# Shaping a nanobody against a polyketide cyclase

The target is a polyketide cyclase from Eubacteriales, or possibly one domain of it. The binding site is a largely helical patch where aromatic side chains sit among charged ones.

Target sequence: MAEIICTMEERFPAPVETVWNLVTDLDHWQWRSDLKGLTITGPDTFTEHGRDGFSTRFTITCRKANALWEFTLENENLTGTWRGEFRAVEDGTRVTFTERIQPRKWWMRLFARRYLQSQQRRYFEDLQRTLVNRAP

Starting nanobody, 116 residues: EVKLVESGGGLVQPGGSLRLSCAASGSTFRMLVMGWYRQTPGKQRDLVADILYNGGSEYGDSVKGRFTISRDNTKNTVYLQMNSLKPEDTAVYYCYGFADDEDFYWGQGTQVTVSS

Numbering runs sequentially along each chain, without an antibody scheme. The target's helices supply W107, M108, F111, R114, Y115, S118 and R122 to the site, a strand supplies G53 and F54, and loops add D52, E76, N77, K105 and W106. The starting binder met this surface with its framework and all three binding loops, CDR1 to CDR3.

Each step mutated the current lead, meaning the best design so far. The structures and binding effects, however plausible, are all predictions rather than measurements.

## 1. D50→A/L52→G

D50→A/L52→G sharply weakened predicted affinity relative to the starting design. In CDR2, D50 had formed a salt bridge with target K105 and a hydrogen bond with target W107, while L52 lay against target W106 and W107. Alanine cannot make those polar bonds, and glycine has no side chain to pack. The variant had no reliable pose, and either loss could explain that.

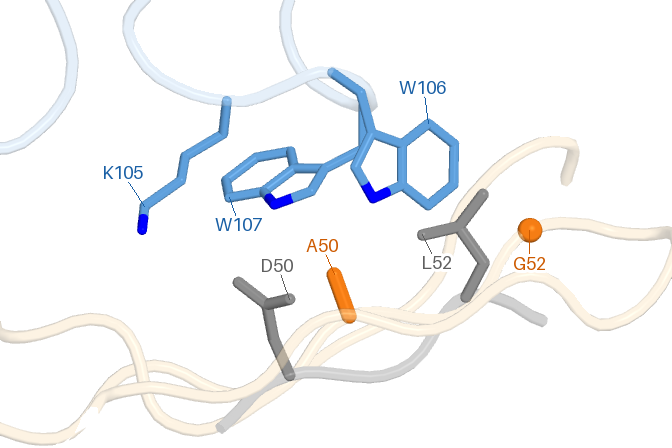
D50→A/L52→G near target K105, W106 and W107, with old side chains in gray, new ones in orange and target residues in blue. Here and below, any dashes link polar atoms that lie close in one sampled model; the text goes by what most predictions agree on, which may be fewer bonds.

## 2. V33→Y/Y96→Q

Judged against the starting design, V33→Y/Y96→Q made little difference to predicted binding. The binder adopted a different pose, with CDR1 position 33 trading target W107 for F111. In CDR3, Y96 had grazed target K105 and W107, whereas glutamine made no lasting contact. The shift may have accommodated the bulkier residue at 33. The starting design stayed in the lead.

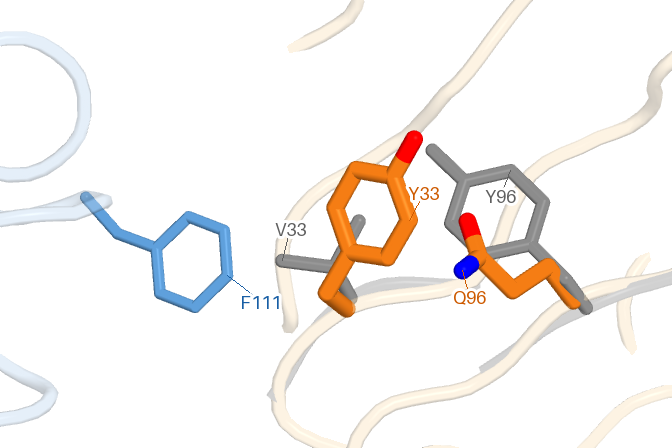
V33→Y/Y96→Q near target F111, with the old binder laid onto the new pose.

## 3. E58→W/F104→L

Against the current lead, E58→W/F104→L lost heavily on predicted binding. E58 in CDR2 had rested against target K105, and F104 in CDR3 had nestled among target D52, F54, W107 and Y115. No convincing pose emerged. Leucine may fill that aromatic hollow poorly, though the large tryptophan at 58 could also be responsible.

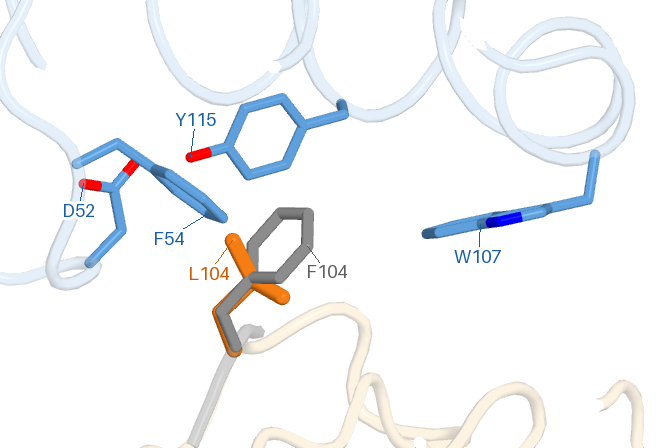
F104→L among target D52, F54, W107 and Y115, overlaid on the earlier pose.

## 4. S57→A/E58→K

The computed verdict on S57→A/E58→K was a large gain in affinity, making this the current lead. Position 58 switched from target K105 to W106, which A57 also brushed, where serine had made no steady contact. Binder D50 lost its salt bridge to target K105 but gained packing and a hydrogen bond with target W106. Binder V33 picked up target F111.

Lysine's long chain can lie along a tryptophan ring, and its charge would disfavor staying beside another lysine. CDR2 thus seems to have resettled around target W106, although neither mutation was tested alone.

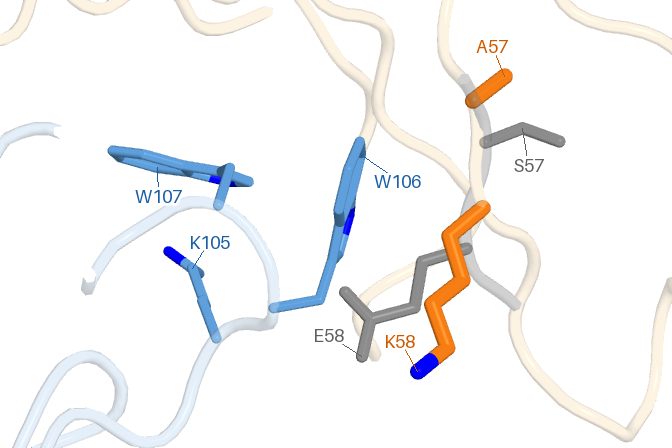
S57→A/E58→K beside target K105, W106 and W107.

## 5. A57→S/E102→G

In models of the complex, A57→S/E102→G bound less favorably than the current lead and was dropped. Position 57 grazed target W106 with either side chain. The clearer change was in CDR3, where E102 had packed against target R114 and formed a salt bridge with it. Glycine only skimmed target R114, Y115 and S118. Losing that side chain plausibly outweighed gains elsewhere, including a hydrogen bond from the binder's D101 backbone to target S118.

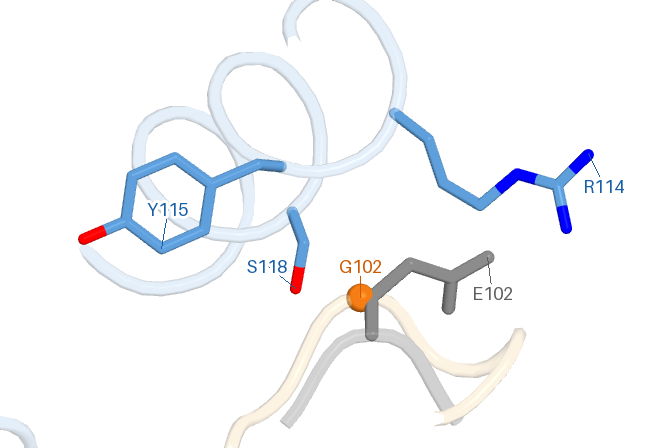
E102→G beside target R114, Y115 and S118.

## 6. V33→S/F98→Y

With V33→S/F98→Y introduced, predicted affinity fell steeply. Both original residues had packed against target W107 and F111, and F98 in CDR3 also reached target Y115. Each mutation brings a hydroxyl to this greasy patch, which is costly if it is buried without a partner. With no dependable pose, that explanation remains an inference.

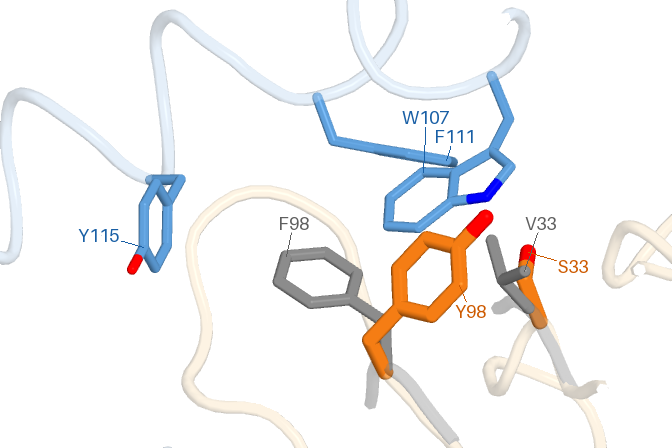
V33→S/F98→Y near target W107, F111 and Y115, overlaid on the earlier pose.

## 7. V33→F/F104→Y

V33→F/F104→Y greatly weakened computed affinity, and the binder could not be placed with confidence. Both mutations add bulk where the lead already touched the target: V33 at target W107 and F111, and F104 in the aromatic hollow. Crowding is a possible cause, as is burial of the new tyrosine hydroxyl.

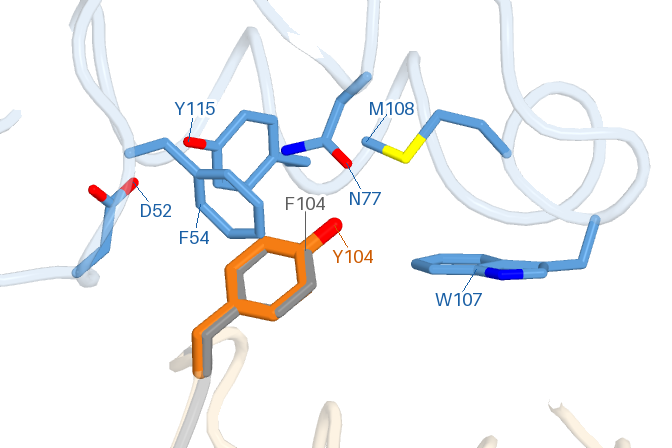
F104→Y among target D52, F54, W107 and Y115, overlaid on the earlier pose.

## 8. L32→D/F104→I

Compared with the current lead, L32→D/F104→I gave much poorer predicted binding and no trustworthy pose. L32 in CDR1 had leaned on target F111, a nonpolar surface ill suited to a charged aspartate. Isoleucine kept position 104 hydrophobic, but its branched shape lacks the flat face that phenylalanine had offered the target's rings. Either change might have been enough.

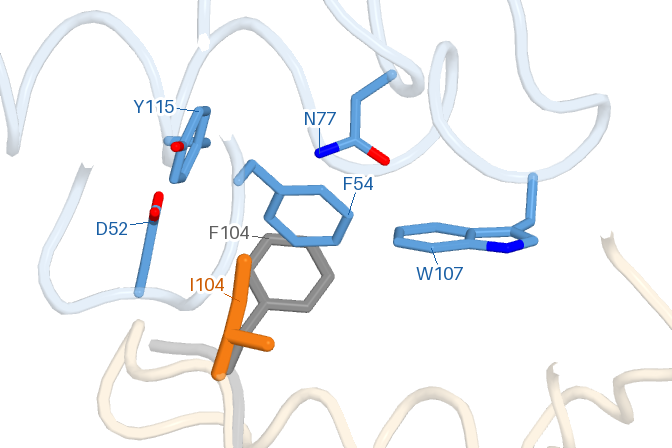
F104→I among target D52, F54, W107 and Y115, overlaid on the earlier pose.

## 9. A57→G/F104→L

A57→G/F104→L lost to the current lead by a wide margin in modelled binding, leaving the pose unresolved. A57 had only brushed target W106, whereas F104 had been surrounded by target side chains. Suspicion therefore falls mainly on the missing ring, although glycine could also have loosened CDR2.

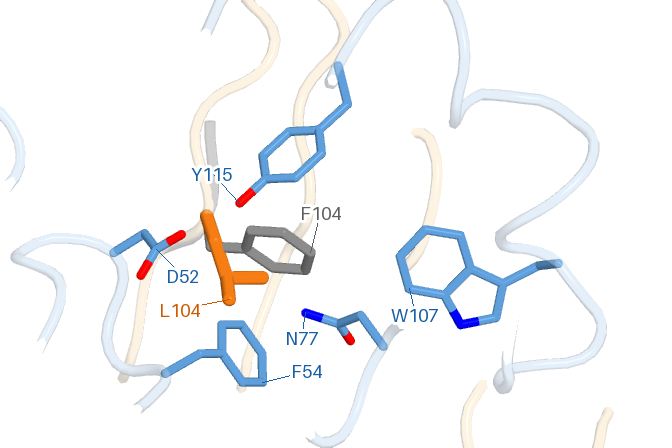
F104→L near target F54, N77, W107 and Y115, overlaid on the earlier pose.

## 10. G56→R/E102→K

For G56→R/E102→K, the prediction was a large loss of affinity. Lysine put a positive charge where E102 had paired with target R114, inviting repulsion. Arginine added bulk and charge in CDR2, where G56 had just reached target W106. There was no reliable pose to help separate these effects.

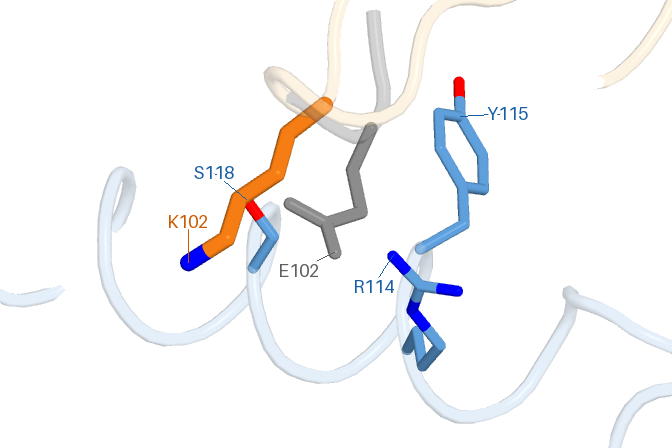
E102→K beside target R114, Y115 and S118, overlaid on the earlier pose.

## 11. V33→Y/F98→W

Modelled with the target, V33→Y/F98→W bound far less favorably than the current lead, and its placement was uncertain. V33 and F98 had shared the surface of target W107 and F111, so enlarging both may have overfilled the space. Tyrosine at 33 had been tolerated in step 2, alongside Y96→Q and in another pose, which suggests that its effect depends on its neighbors.

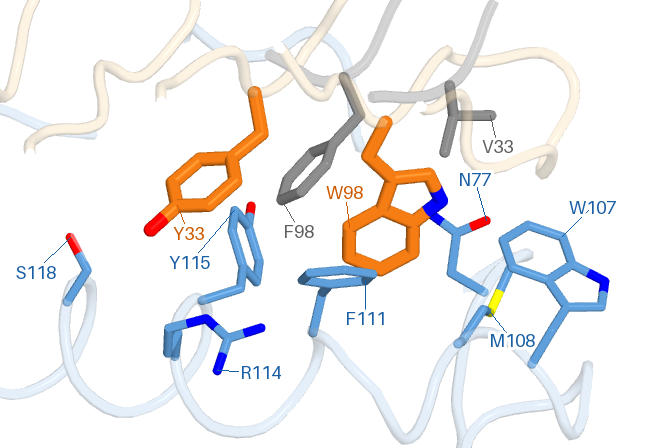
V33→Y/F98→W near target W107, M108, F111 and Y115.

## 12. L32→F/F104→Y

With L32→F/F104→Y in place, computed affinity dropped sharply and no clear pose remained. Phenylalanine is hydrophobic like L32, but may be too large for its spot against target F111. Tyrosine at 104 had also featured in the loss at step 7, hinting that the hollow has little tolerance for an extra hydroxyl.

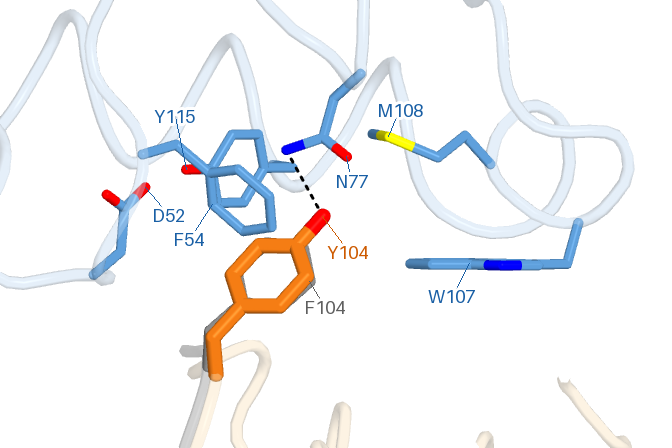
F104→Y among target D52, F54, W107, M108 and Y115.

## 13. G56→A/E102→M

G56→A/E102→M improved predicted affinity and became the current lead, retaining the mutations from step 4. A56 packed against target W106, which glycine had only grazed. M102 gave up the salt bridge but lay across target R114, Y115 and S118, a surface that may suit a flexible, nonpolar chain. Binder F104 also gained target M108, while binder V33 lost target F111. Better packing probably paid for the lost charge pair, but the credit cannot be divided between the mutations.

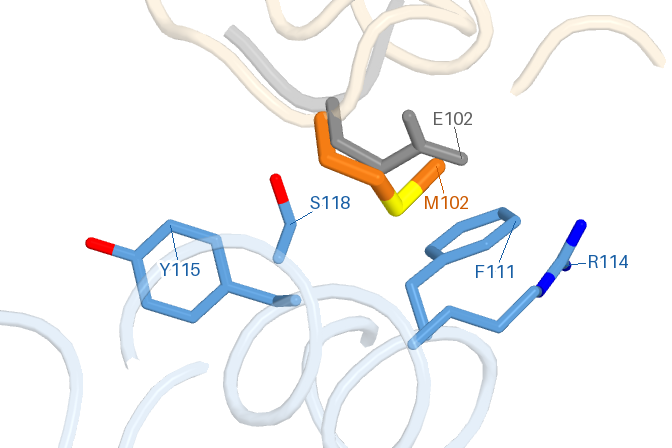
E102→M beside target F111, R114, Y115 and S118.

## 14. Y96→V/F104→L

Against the new lead, Y96→V/F104→L lost badly on predicted binding and had no credible pose. In that lead, binder Y96 both packed against target W107 and hydrogen-bonded to it. Valine has neither the reach nor the hydroxyl for that role. With F104 also replaced, the binder had shed aromatic partners for target W107, a likely reason for the loss.

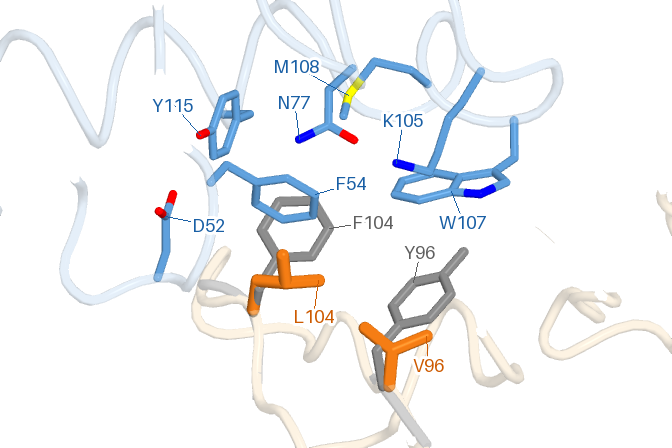
Y96→V/F104→L near target F54, K105, W107 and Y115, overlaid on the earlier pose.

## 15. R30→I/D100→E

The prediction for R30→I/D100→E was no real difference in affinity, and the lead was kept. Neither position 30 in CDR1 nor position 100 in CDR3 held a steady target contact before or after, which probably explains why even removing a charge mattered so little.

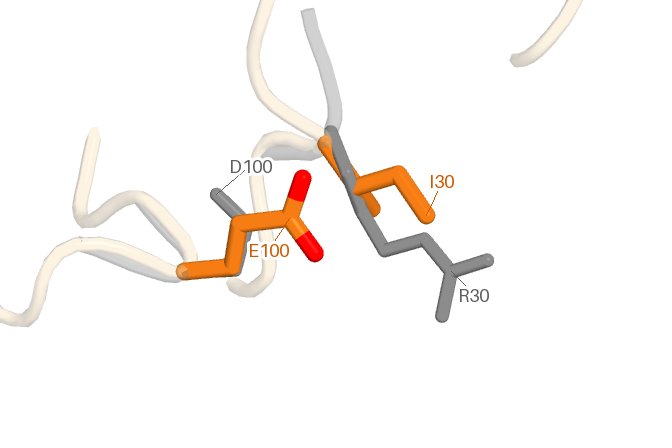
R30→I/D100→E, with no target residue close enough to be drawn.

## 16. L32→V/D50→G

In the modelled complex, L32→V/D50→G bound much less favorably than the current lead. V32 still packed against target F111, but G50 lost aspartate's hydrogen bonds to target W106 and W107. Nearby, binder L52 and A56 lost packing against target W107 and W106 respectively, and binder Y96 lost its hydrogen bond. This suggests that D50 helps organize the interface around both tryptophans.

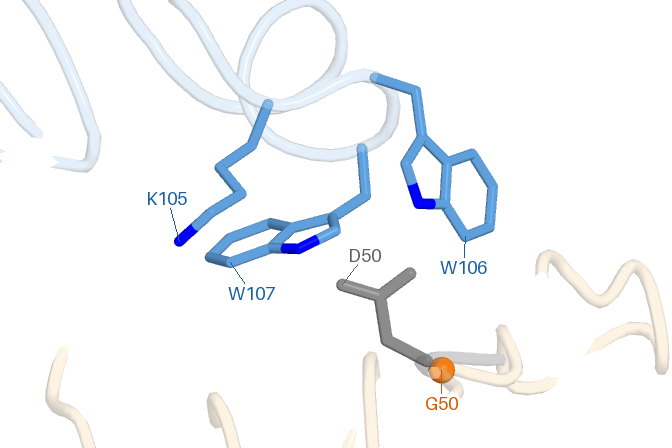
D50→G beside target K105, W106 and W107.

## 17. D50→V/D103→Y

With D50→V/D103→Y introduced, predicted affinity fell. V50 packed against target W106 and W107 without hydrogen-bonding to them, and the binder's A56 packing and Y96 hydrogen bond disappeared again. In CDR3, D103 had sat near the like-charged target D52, whereas tyrosine packed against target R122 and hydrogen-bonded to it. That exchange looks helpful and may have softened the loss, but it was never tested alone.

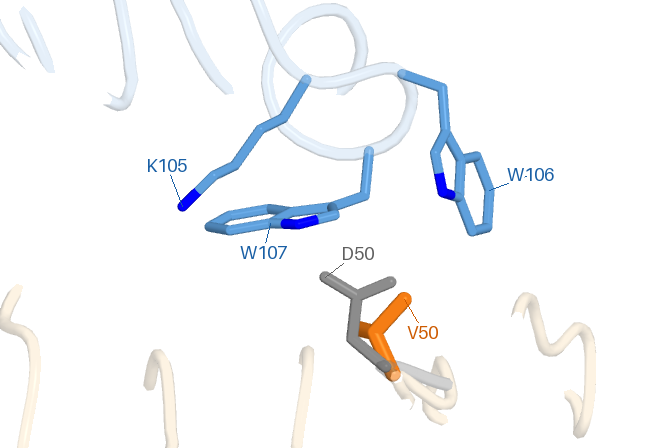
D50→V beside target K105, W106 and W107.

## What this target wants

The best design came from step 13. It carried G56→A/S57→A/E58→K/E102→M, had a confidently modelled interface and was predicted to bind far better than the start.

Final sequence: EVKLVESGGGLVQPGGSLRLSCAASGSTFRMLVMGWYRQTPGKQRDLVADILYNGAAKYGDSVKGRFTISRDNTKNTVYLQMNSLKPEDTAVYYCYGFADDMDFYWGQGTQVTVSS

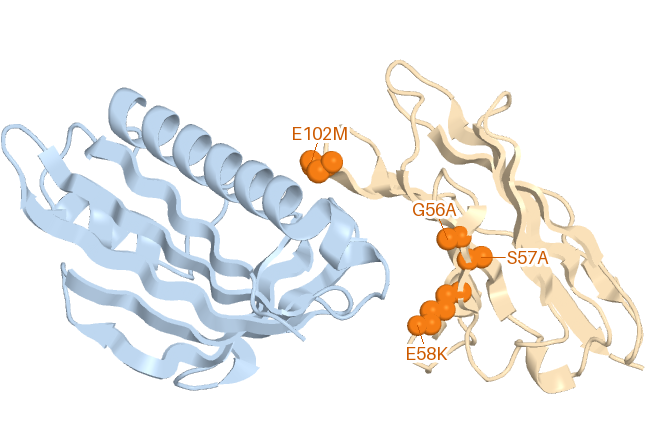
The final complex, with the target in pale blue, the binder in pale orange and side chains that differ from the start as orange spheres.

The predictions favor a close hydrophobic fit around target W107, F111 and Y115, supplied by binder L32, V33, Y96, F98 and F104. Phenylalanine at 104 looks especially important: every variant replacing it fared far worse, although each carried a second mutation. Beside this core, the binder's framework residues Y37, R45 and W106 added polar contacts, though none was varied.

Around target W106, the predictions favor a hydrogen-bonding aspartate at binder position 50, supported by L52, alanines at 56 and 57, and lysine at 58. At binder position 102, they favor a long, uncharged side chain such as methionine, and point away from glycine or lysine. They also argue against stripping D50 of its polar group, adding polarity to the hydrophobic core, or enlarging several core residues at once.